Scientist: The target is an N-6 DNA methylase from Lactobacillaceae: MNSKIALICEGSSEQAIMQVLLEHNALKFSKEDLLEDSIIRCRNGRKFAREYLGKTFDFKVNVCRILDSKVENFKIPKEYVSKVNGAPYNFITSPEIEILYILLHGDYQKYTNKYKSQVKPSEFVRQNYNDVSNVKSYNENYNFWDSHFMQLRKVLVQYKSNTKNSGYCIADLLR

The starting minibinder is: SEEEEESEEEKRRLLREAKRLEDKISSSSSPSDHADALFAFLDFMLAYESGDKDNDKLREGLERLKEKFEEIKRAREERQQ

A model of the two together, with the target as the first chain:
């Protein structure tokens, strides 16, 4: 029996970062492992199931979500449950994926100790750094992280080392 | 204690074997075969990193990973006949 991975990103930043990782062969899987041979943009389990699991195929799907917080209600409807291998796997980068820019600039402790309660990572990046201007743009994230690929791998590992999250994060998918 | 040291050494041995199997699967499997083994490996790693002192979950996780490896190996041999 064959399986595929539904690699689901909730936002443009997540999608861009995961695309860079795929293109650099940095993940434990490749583009050919993916449902539709691509990253999927979706926030809703019913919409995902209707659009992607309603087709006829002979494989099962492992659902992998890349997100910045646990979304309580990504449920696969009962009529589609037979097409997936269990509950979705959630790979979390909290509070926003843009924390990776803060890690890159060496400001993680400063941000978490002093600014976390006041401003989101994306806002902090926009206010404090001039090497990235539109932090939510797919193209800007892609171009930045593609040109900083070695650092991307490093900051993902650093995030895992610093997080108190007991679940999965993107570093767990790295080769 | 001697019992804690033996438990931690077993934990490390289980990790090494799980990683060895994952490496074998990723290097020799078709993409679709690899996906099932990957998630068995991720489940093992989550249990490993949880810090649970009881190694039963790790032993069960490694057994599941070994079963996935053998399934892939048999399926590949059958396709080559």
């Amino acid at each position: 029996m064959n399986s595929k991975i539904a690699l689901i990103c909730e936002g443009s930043s997540e999608q861009a970062i995961m695309q860079v990782l795929l293109e650099h062969n940095a993940l434990k899987f490749s583009k050919e492992d993916l449902l539709e041979d691509s990253i999927i943009r979706c926030r809703n389990g019913r919409k995902f199931a209707r659009e992607y699991l309603g087709k006829t195929f002979d494989f099962k799907v492992n659902v992998c979500r890349i997100l910045d917080s646990k979304v309580e209600n990504f449920k696969i409807p009962k009529e589609y449950v037979s097409k997936v291998n269990g509950a979705p796997y959630n790979f979390i980068t909290s509070p926003e994926i843009e924390i990776l820019y803060i890690l890159l600039h060496g400001d993680y402790q400063k941000y978490t100790n002093k600014y976390k309660s006041q401003v989101k990572p994306s806002e902090f990046v926009r206010q404090n750094y001039n090497d990235v201007s539109n932090v939510k743009s797919y193209n800007e994230n892609y171009n930045f992280w593609d040109s900083h690929f070695m650092q991307l791998r490093k900051v993902l590992v650093q995030y895992k080392s610093n997080t108190k999250n007991s679940g999965y994060c993107i570093a767990d998918l790295l080769r | 204690s001697e019992e804690e040291e033996e438990s931690e050494e077993e934990k490390r041995r289980l990790l090494r074997e799980a990683k060895r199997l994952e490496d074998k699967i990723s290097s020799s499997s078709s993409p679709s075969d690899h996906a099932d083994a990957l998630f068995a490996f991720l489940d093992f790693m989550l249990a490993y990193e949880s810090g649970d002192k009881d190694n039963d979950k790790l032993r069960e996780g490694l057994e599941r990973l070994k079963e996935k490896f053998e399934e892939i190996k048999r399926a590949r041999e059958e396709r080559q006949q």

Colleague: Every structure and binding effect here is a model's prediction, with nothing measured.

Scientist: Binder Leu38 rests against target Lys28 and Phe29, and binder Asp43 hydrogen-bonds to target Tyr89 and Tyr168. How do Leu38 to Phe and Asp43 to Lys affect affinity?

Colleague: Predicted affinity decreases, so the starting design remains our reference, the best so far. No reliable binding position emerges. Extra bulk or the reversed charge could be responsible.

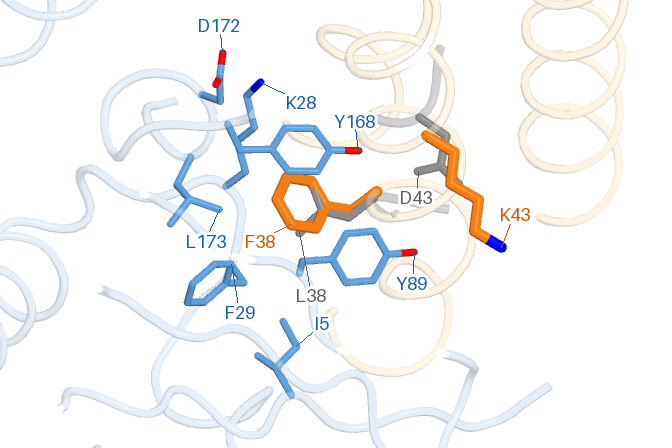
Leu38 to Phe and Asp43 to Lys near target Phe29 and Tyr89, with old side chains gray, new ones orange and target residues blue. Each close-up shows one of several predicted models, with close polar atoms joined by dashes; some don't hold up in repeat predictions, and the text doesn't count them.

Scientist: Binder Phe39 contacts target Ile5, Asn62, Cys64 and Tyr89, while binder Leu42 contacts target Phe91, Tyr168 and Asp172. Should Phe39 to Val with Leu42 to Asn keep, gain or lose binding?

Colleague: It likely loses a great deal, and its placement is uncertain. Shrinking one hydrophobic side chain and making the other polar probably leaves this patch poorly covered.

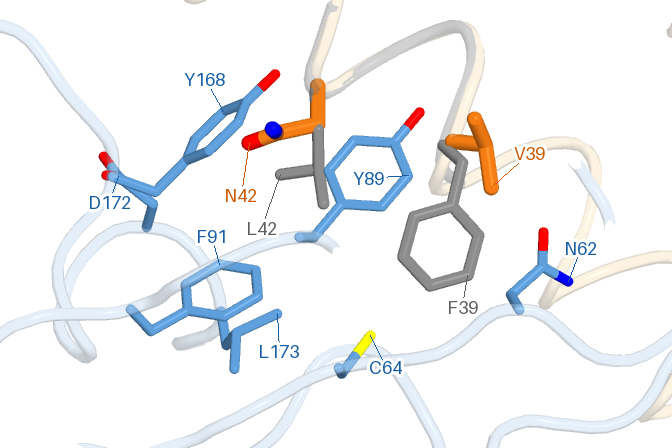
Phe39 to Val and Leu42 to Asn, overlaid on the reference pose near target Tyr89 and Tyr168.

Scientist: Binder Pro31 touches target Glu32, and binder Glu49 forms a salt bridge with target Lys160. Do Pro31 to Leu, Glu49 to Tyr, Phe39 to Met and Leu42 to Gly tighten the grip?

Colleague: Seemingly not; the modelled grip loosens greatly, with no clear docking. Glycine removes leucine's packing and may destabilize the helix, though any of the four could contribute.

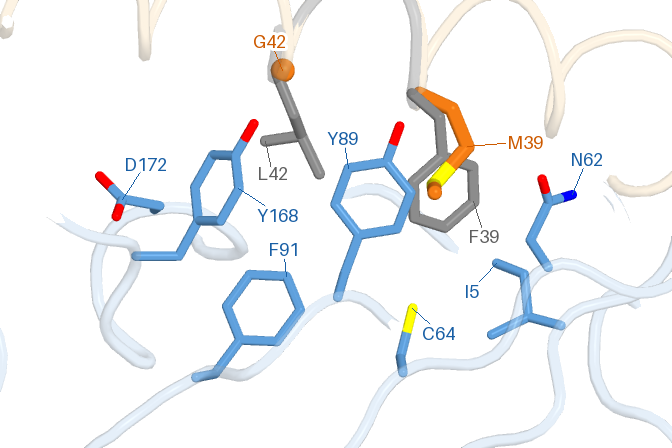
Phe39 to Met and Leu42 to Gly, overlaid on the reference pose near target Ile5 and Tyr168.

Scientist: Binder loop residue Ser32 hydrogen-bonds to target Asn2. What does Ser32 to Gly do?

Colleague: Predicted affinity increases, making this the reference. The Gly32 backbone bonds to target Asp33, perhaps because glycine permits a loop shape that serine disfavors.

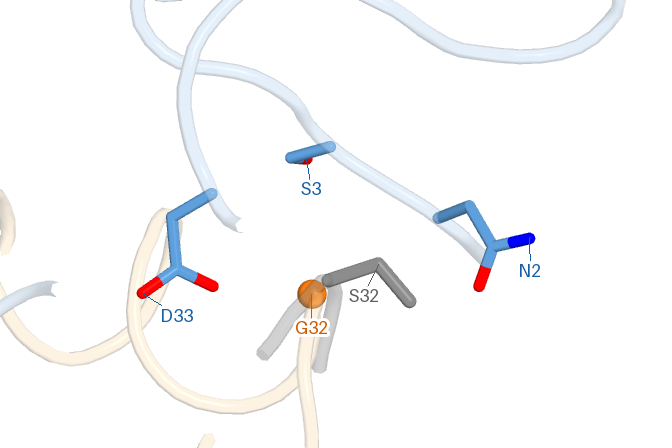
Ser32 to Gly near target Asn2 and Asp33.

Scientist: Binder Gly32 has that bond, and Asp43 still bonds to both target tyrosines. What is expected from Gly32 to Lys with Asp43 to Val?

Colleague: Likely a large loss of binding, without a dependable pose. Lysine may restrict the loop, while valine suits helices poorly and its side chain cannot hydrogen-bond.

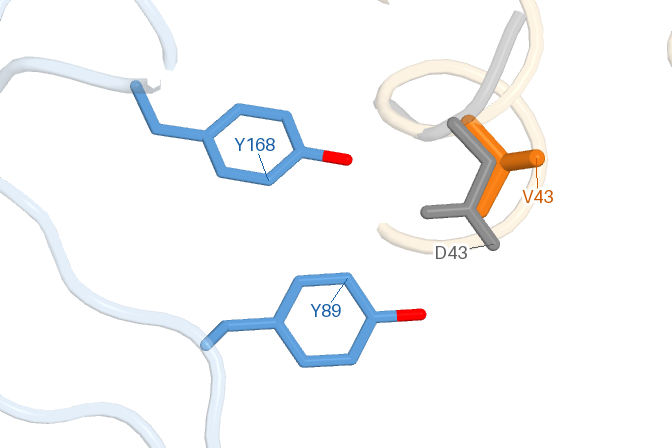
Asp43 to Val, overlaid on the reference pose near target Tyr89 and Tyr168.

Scientist: Ser26, in the binder's first helix, has no lasting target contact. Does Ser26 to Leu hold on more tightly?

Colleague: The predicted grip stays similar, so the reference keeps serine. Leucine reaches target Lys28, but that contact alone apparently adds little.

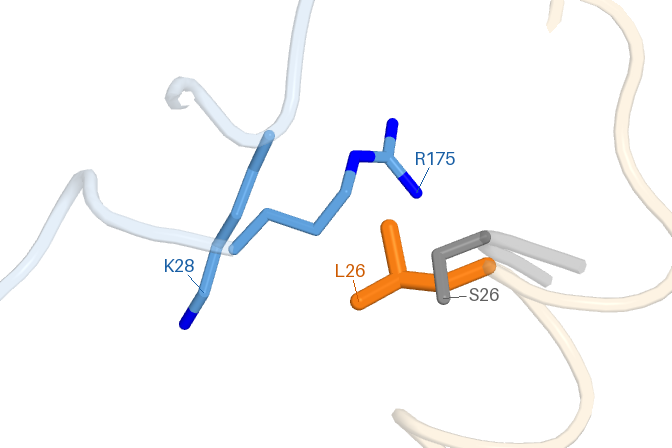
Ser26 to Leu near target Lys28 and Arg175.

Scientist: Binder Leu42 and Asp43 both engage target Tyr168. Evaluate Leu42 to Val with Asp43 to Gln.

Colleague: Computed affinity falls sharply, and the binding geometry is unclear. Valine may be too short to fill leucine's space, but glutamine's effect cannot be separated.

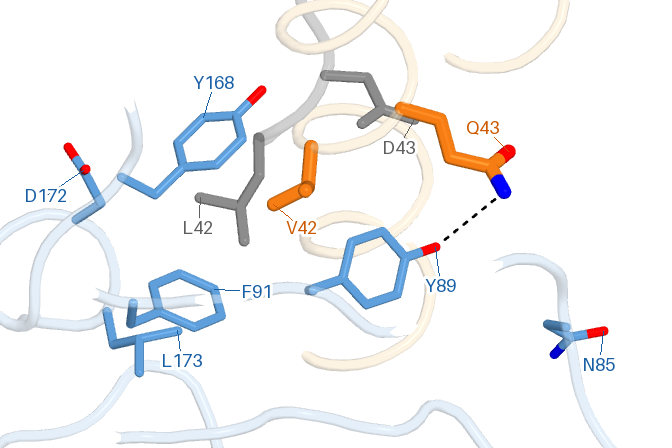
Leu42 to Val and Asp43 to Gln near target Tyr89 and Tyr168.

Scientist: In the binder, Ser30 lacks steady contact, Ala35 touches target Ser3 and Ile5, and Asp36 bonds to target Ser3 and Asn85. Would Ser30 to Arg, Ala35 to Leu, Asp36 to Ala and Asp43 to Ala change binding?

Colleague: Binding likely stays level, and the reference stands. Leu35 meets target Lys4, Ile5 and Asp33, Ala43 has a backbone bond to target Tyr168, and Arg30 and Ala36 make no lasting contact. New packing may offset the lost bonds, or those bonds may matter little.

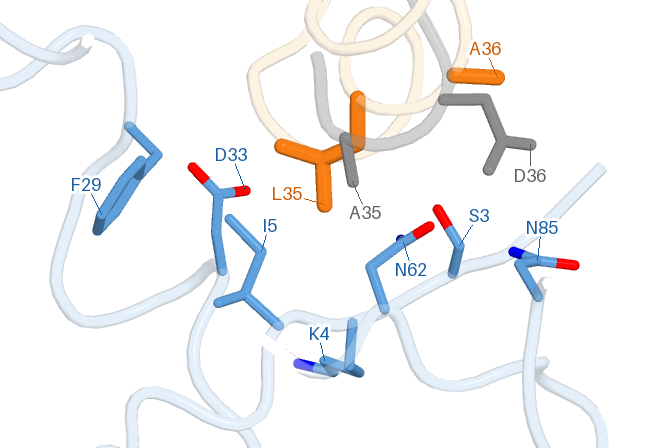
Ala35 to Leu and Asp36 to Ala near target Ser3, Ile5 and Asn85.

Scientist: Phe41, in the binder's second helix, has no regular target partner. Does Phe41 to Tyr strengthen the hold?

Colleague: Seemingly not; the modelled hold is similar, leaving the reference unchanged. Tyrosine only grazes target Lys28, probably too lightly to matter.

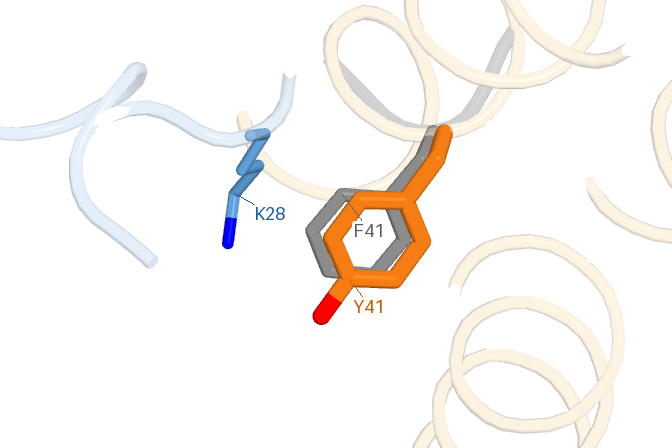
Phe41 to Tyr near target Lys28.

Scientist: Binder Phe39 and Leu42 cover the target patch around Tyr89 and Phe91. How do Phe39 to Asp and Leu42 to Asn affect affinity?

Colleague: Predicted affinity drops steeply, with no trustworthy placement. Burying charged and polar groups against this largely hydrophobic surface probably costs too much lost hydration.

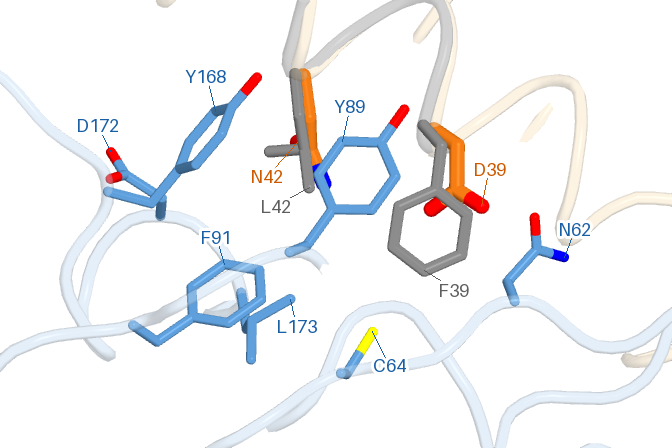
Phe39 to Asp and Leu42 to Asn, overlaid on the reference pose near target Tyr89 and Phe91.

Scientist: Binder Ala35 sits against target Ser3 and Ile5, while binder Ser50 has no steady partner. Should Ala35 to Thr with Ser50 to Gln keep, gain or lose binding?

Colleague: It likely gains, and both mutations enter the reference. Thr35 touches the same residues and Gln50 nothing consistently, so the contacts don't explain the gain.

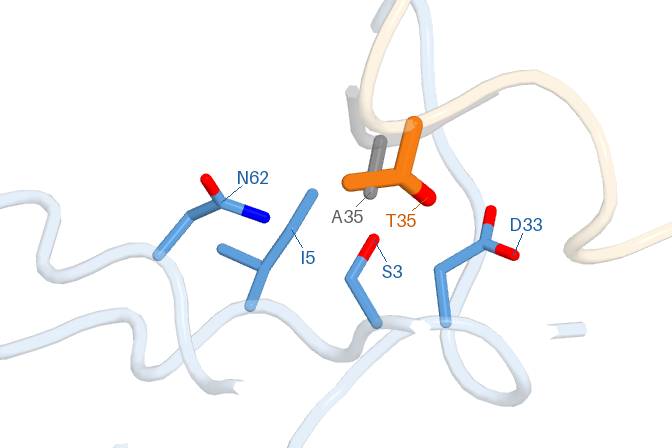
Ala35 to Thr near target Ser3 and Ile5.

Scientist: With binder Thr35 there and Asp43 bonded to the target tyrosines, do Thr35 to Ser and Asp43 to Leu tighten the grip?

Colleague: The computed grip loosens greatly, and no convincing pose remains. Losing threonine's methyl group, or putting a bulky nonpolar group beside the tyrosine hydroxyls, might explain it.

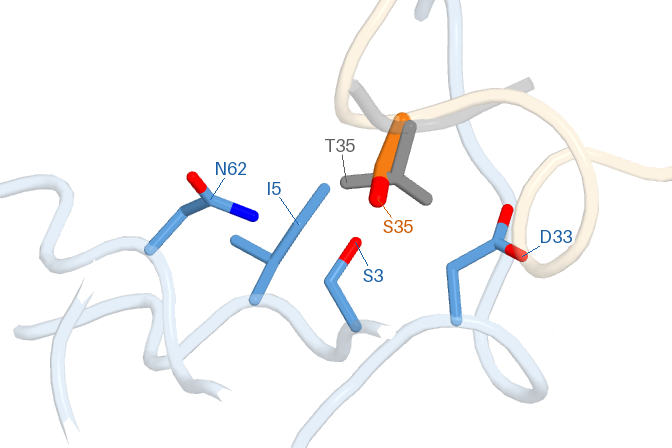
Thr35 to Ser, overlaid on the reference pose near target Ser3 and Ile5.

Scientist: Binder Glu22 forms a salt bridge with target Lys28, and binder Ser26 now brushes target Arg175. Evaluate Glu22 to Met with Ser26 to Leu.

Colleague: Predicted affinity increases, and this becomes the reference. Leu26 lies against target Lys28, which Met22 just skims. Binder Asp43 loses its bond to target Tyr168, and binder Leu46 leaves target Gly167. Leu26 alone makes little difference earlier, so Met22 or the combination may be responsible.

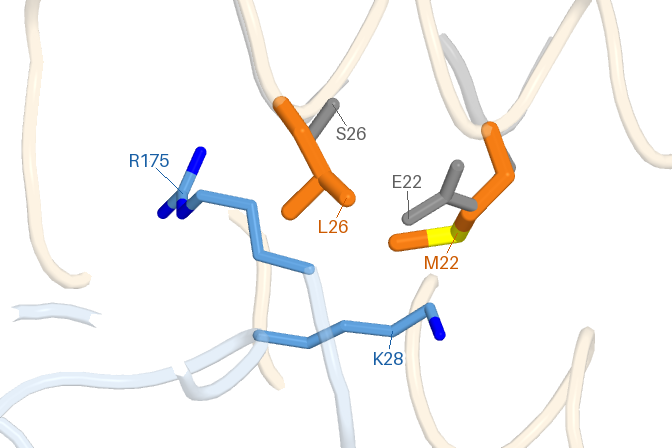
Glu22 to Met and Ser26 to Leu near target Lys28 and Arg175.

Scientist: Binder Asp43 still bonds to target Tyr89, while binder loop residue Asp52 lacks lasting contact. What is expected from Asp43 to Asn with Asp52 to Glu?

Colleague: A likely gain in binding, and both carry forward. Asn43 keeps the bond, and Glu52 stays unengaged. Binder Asp33 and Thr35 gain hydrogen bonds to target Asn2 and Ser3, respectively, while binder Leu42 loses contact with target Tyr89 and Phe91. The binder may settle slightly differently, though neither mutation is isolated.

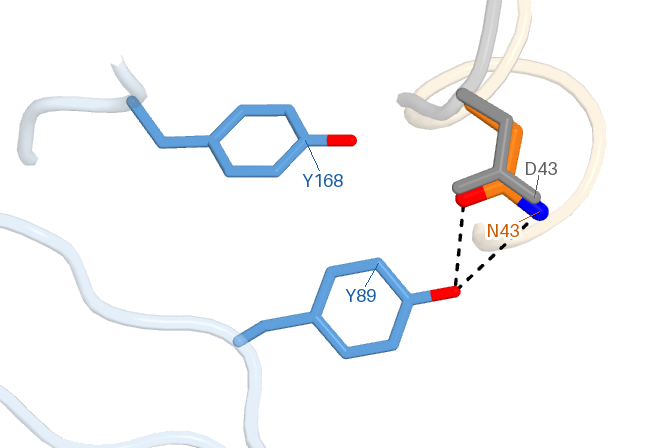
Asp43 to Asn near target Tyr89 and Tyr168.

Scientist: Binder Leu26 contacts target Lys28 and Arg175, and binder Asp36 bonds to target Asn2 and Ser3. Binder Phe39 and Glu49 retain their original partners. Do Leu26 to Lys, Asp36 to Glu, Phe39 to Gln and Glu49 to Met give a tighter hold?

Colleague: Seemingly not; the predicted hold is far weaker, with no settled docking. Losing the aromatic ring is a plausible cause, as is placing lysine beside positive charges.

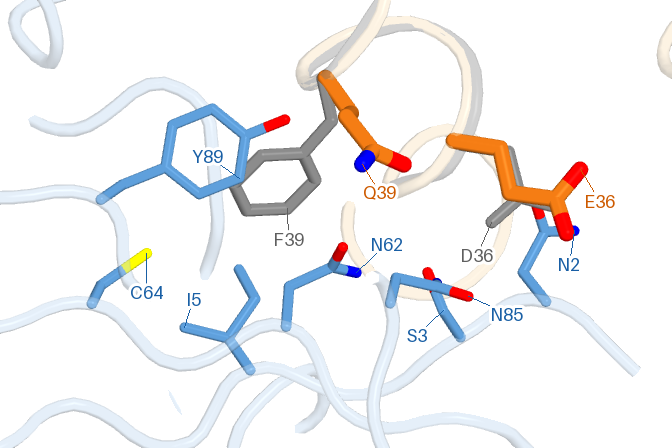
Phe39 to Gln and Asp36 to Glu, overlaid on the reference pose near target Ser3 and Tyr89.

Scientist: Binder Leu42 and Leu46 lean on target Tyr168, with Leu46 again touching target Gly167. How do Leu42 to Ala and Leu46 to Phe affect affinity?

Colleague: Computed affinity decreases greatly, and placement becomes uncertain. Alanine probably leaves a gap that a larger residue one helical turn away cannot fill.

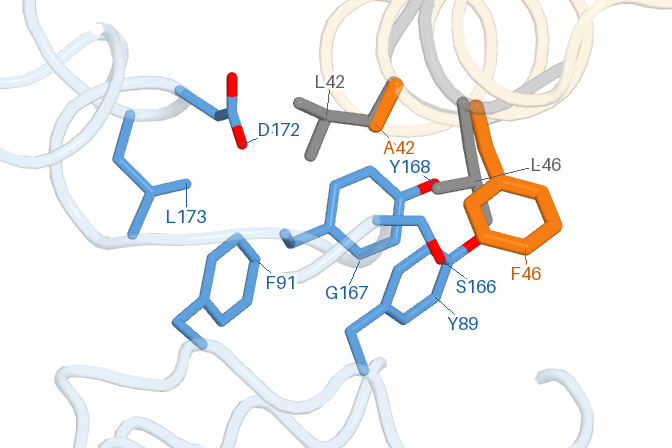
Leu42 to Ala and Leu46 to Phe, overlaid on the reference pose near target Gly167 and Tyr168.

Scientist: In the binder, Asp33 has a backbone bond to target Asn2, Phe41 now touches target Lys28, and Met45 lacks steady contact. Glu49 pairs with target Lys160 but lies near target Asp172. Should Asp33 to Glu, Phe41 to Tyr, Met45 to Leu and Glu49 to Ile keep, gain or lose binding?

Colleague: The variant likely gains, and becomes the reference. Glu33 and Tyr41 preserve the old contacts. Leu45 meets target Tyr168 and Asp172, and Ile49 covers target Ser166 and Gly167. Binder Met22 and Leu42 gain packing against target Lys28 and Tyr89, respectively, while Leu46 leaves Gly167. Broader packing and less repulsion from Asp172 may outweigh the lost salt bridge, but no single mutation can take the credit.

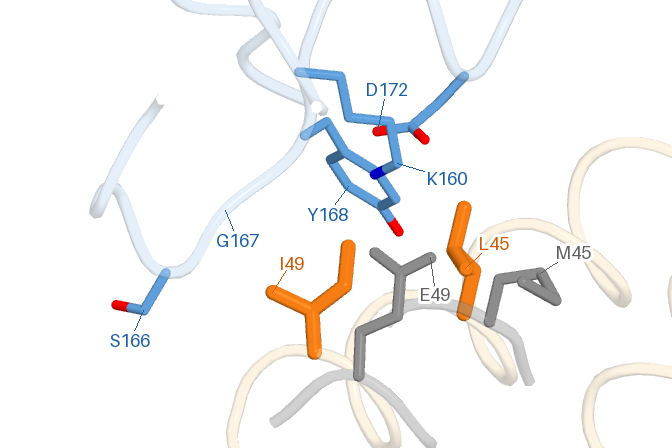
Glu49 to Ile and Met45 to Leu near target Ser166, Tyr168 and Asp172.

Scientist: Which design is best overall?

Colleague: This latest reference, predicted to bind far better than the start, with a confidently modelled interface: SEEEEESEEEKRRLLREAKRLMDKILSSSSPGEHTDALFAYLNFLLAYIQGEKDNDKLREGLERLKEKFEEIKRAREERQQ

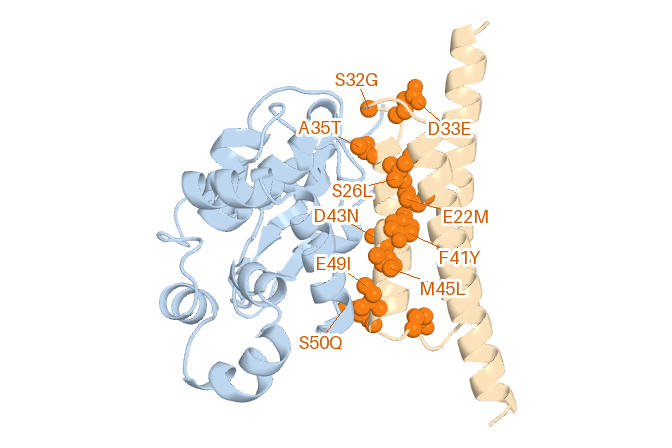
The final complex, with the target pale blue, the binder pale orange and side chains that differ from the start as orange spheres.

Scientist: What does this target want from a binder?

Colleague: The predictions favor a hydrophobic face on the binder's second helix: Leu38 against target Phe29, aromatic Phe39 against target Ile5, Cys64 and Tyr89, and leucines 42, 45 and 46 around target Tyr168, extended by Ile49. Binder Met22, Leu26 and Tyr41 add packing around target Lys28.

At the edges, they favor binder glycine at 32, Thr35 and Asp36 bonding to target Ser3, and a compact residue at 43, such as asparagine bonding to target Tyr89. Neither salt bridge, from binder position 22 or 49, appears essential.

They argue against making binder positions 39 and 42 smaller or polar, and against long or branched nonpolar replacements at 43, as well as lysine or glutamine there. Those warnings all come from combined mutations, so each position's share remains uncertain.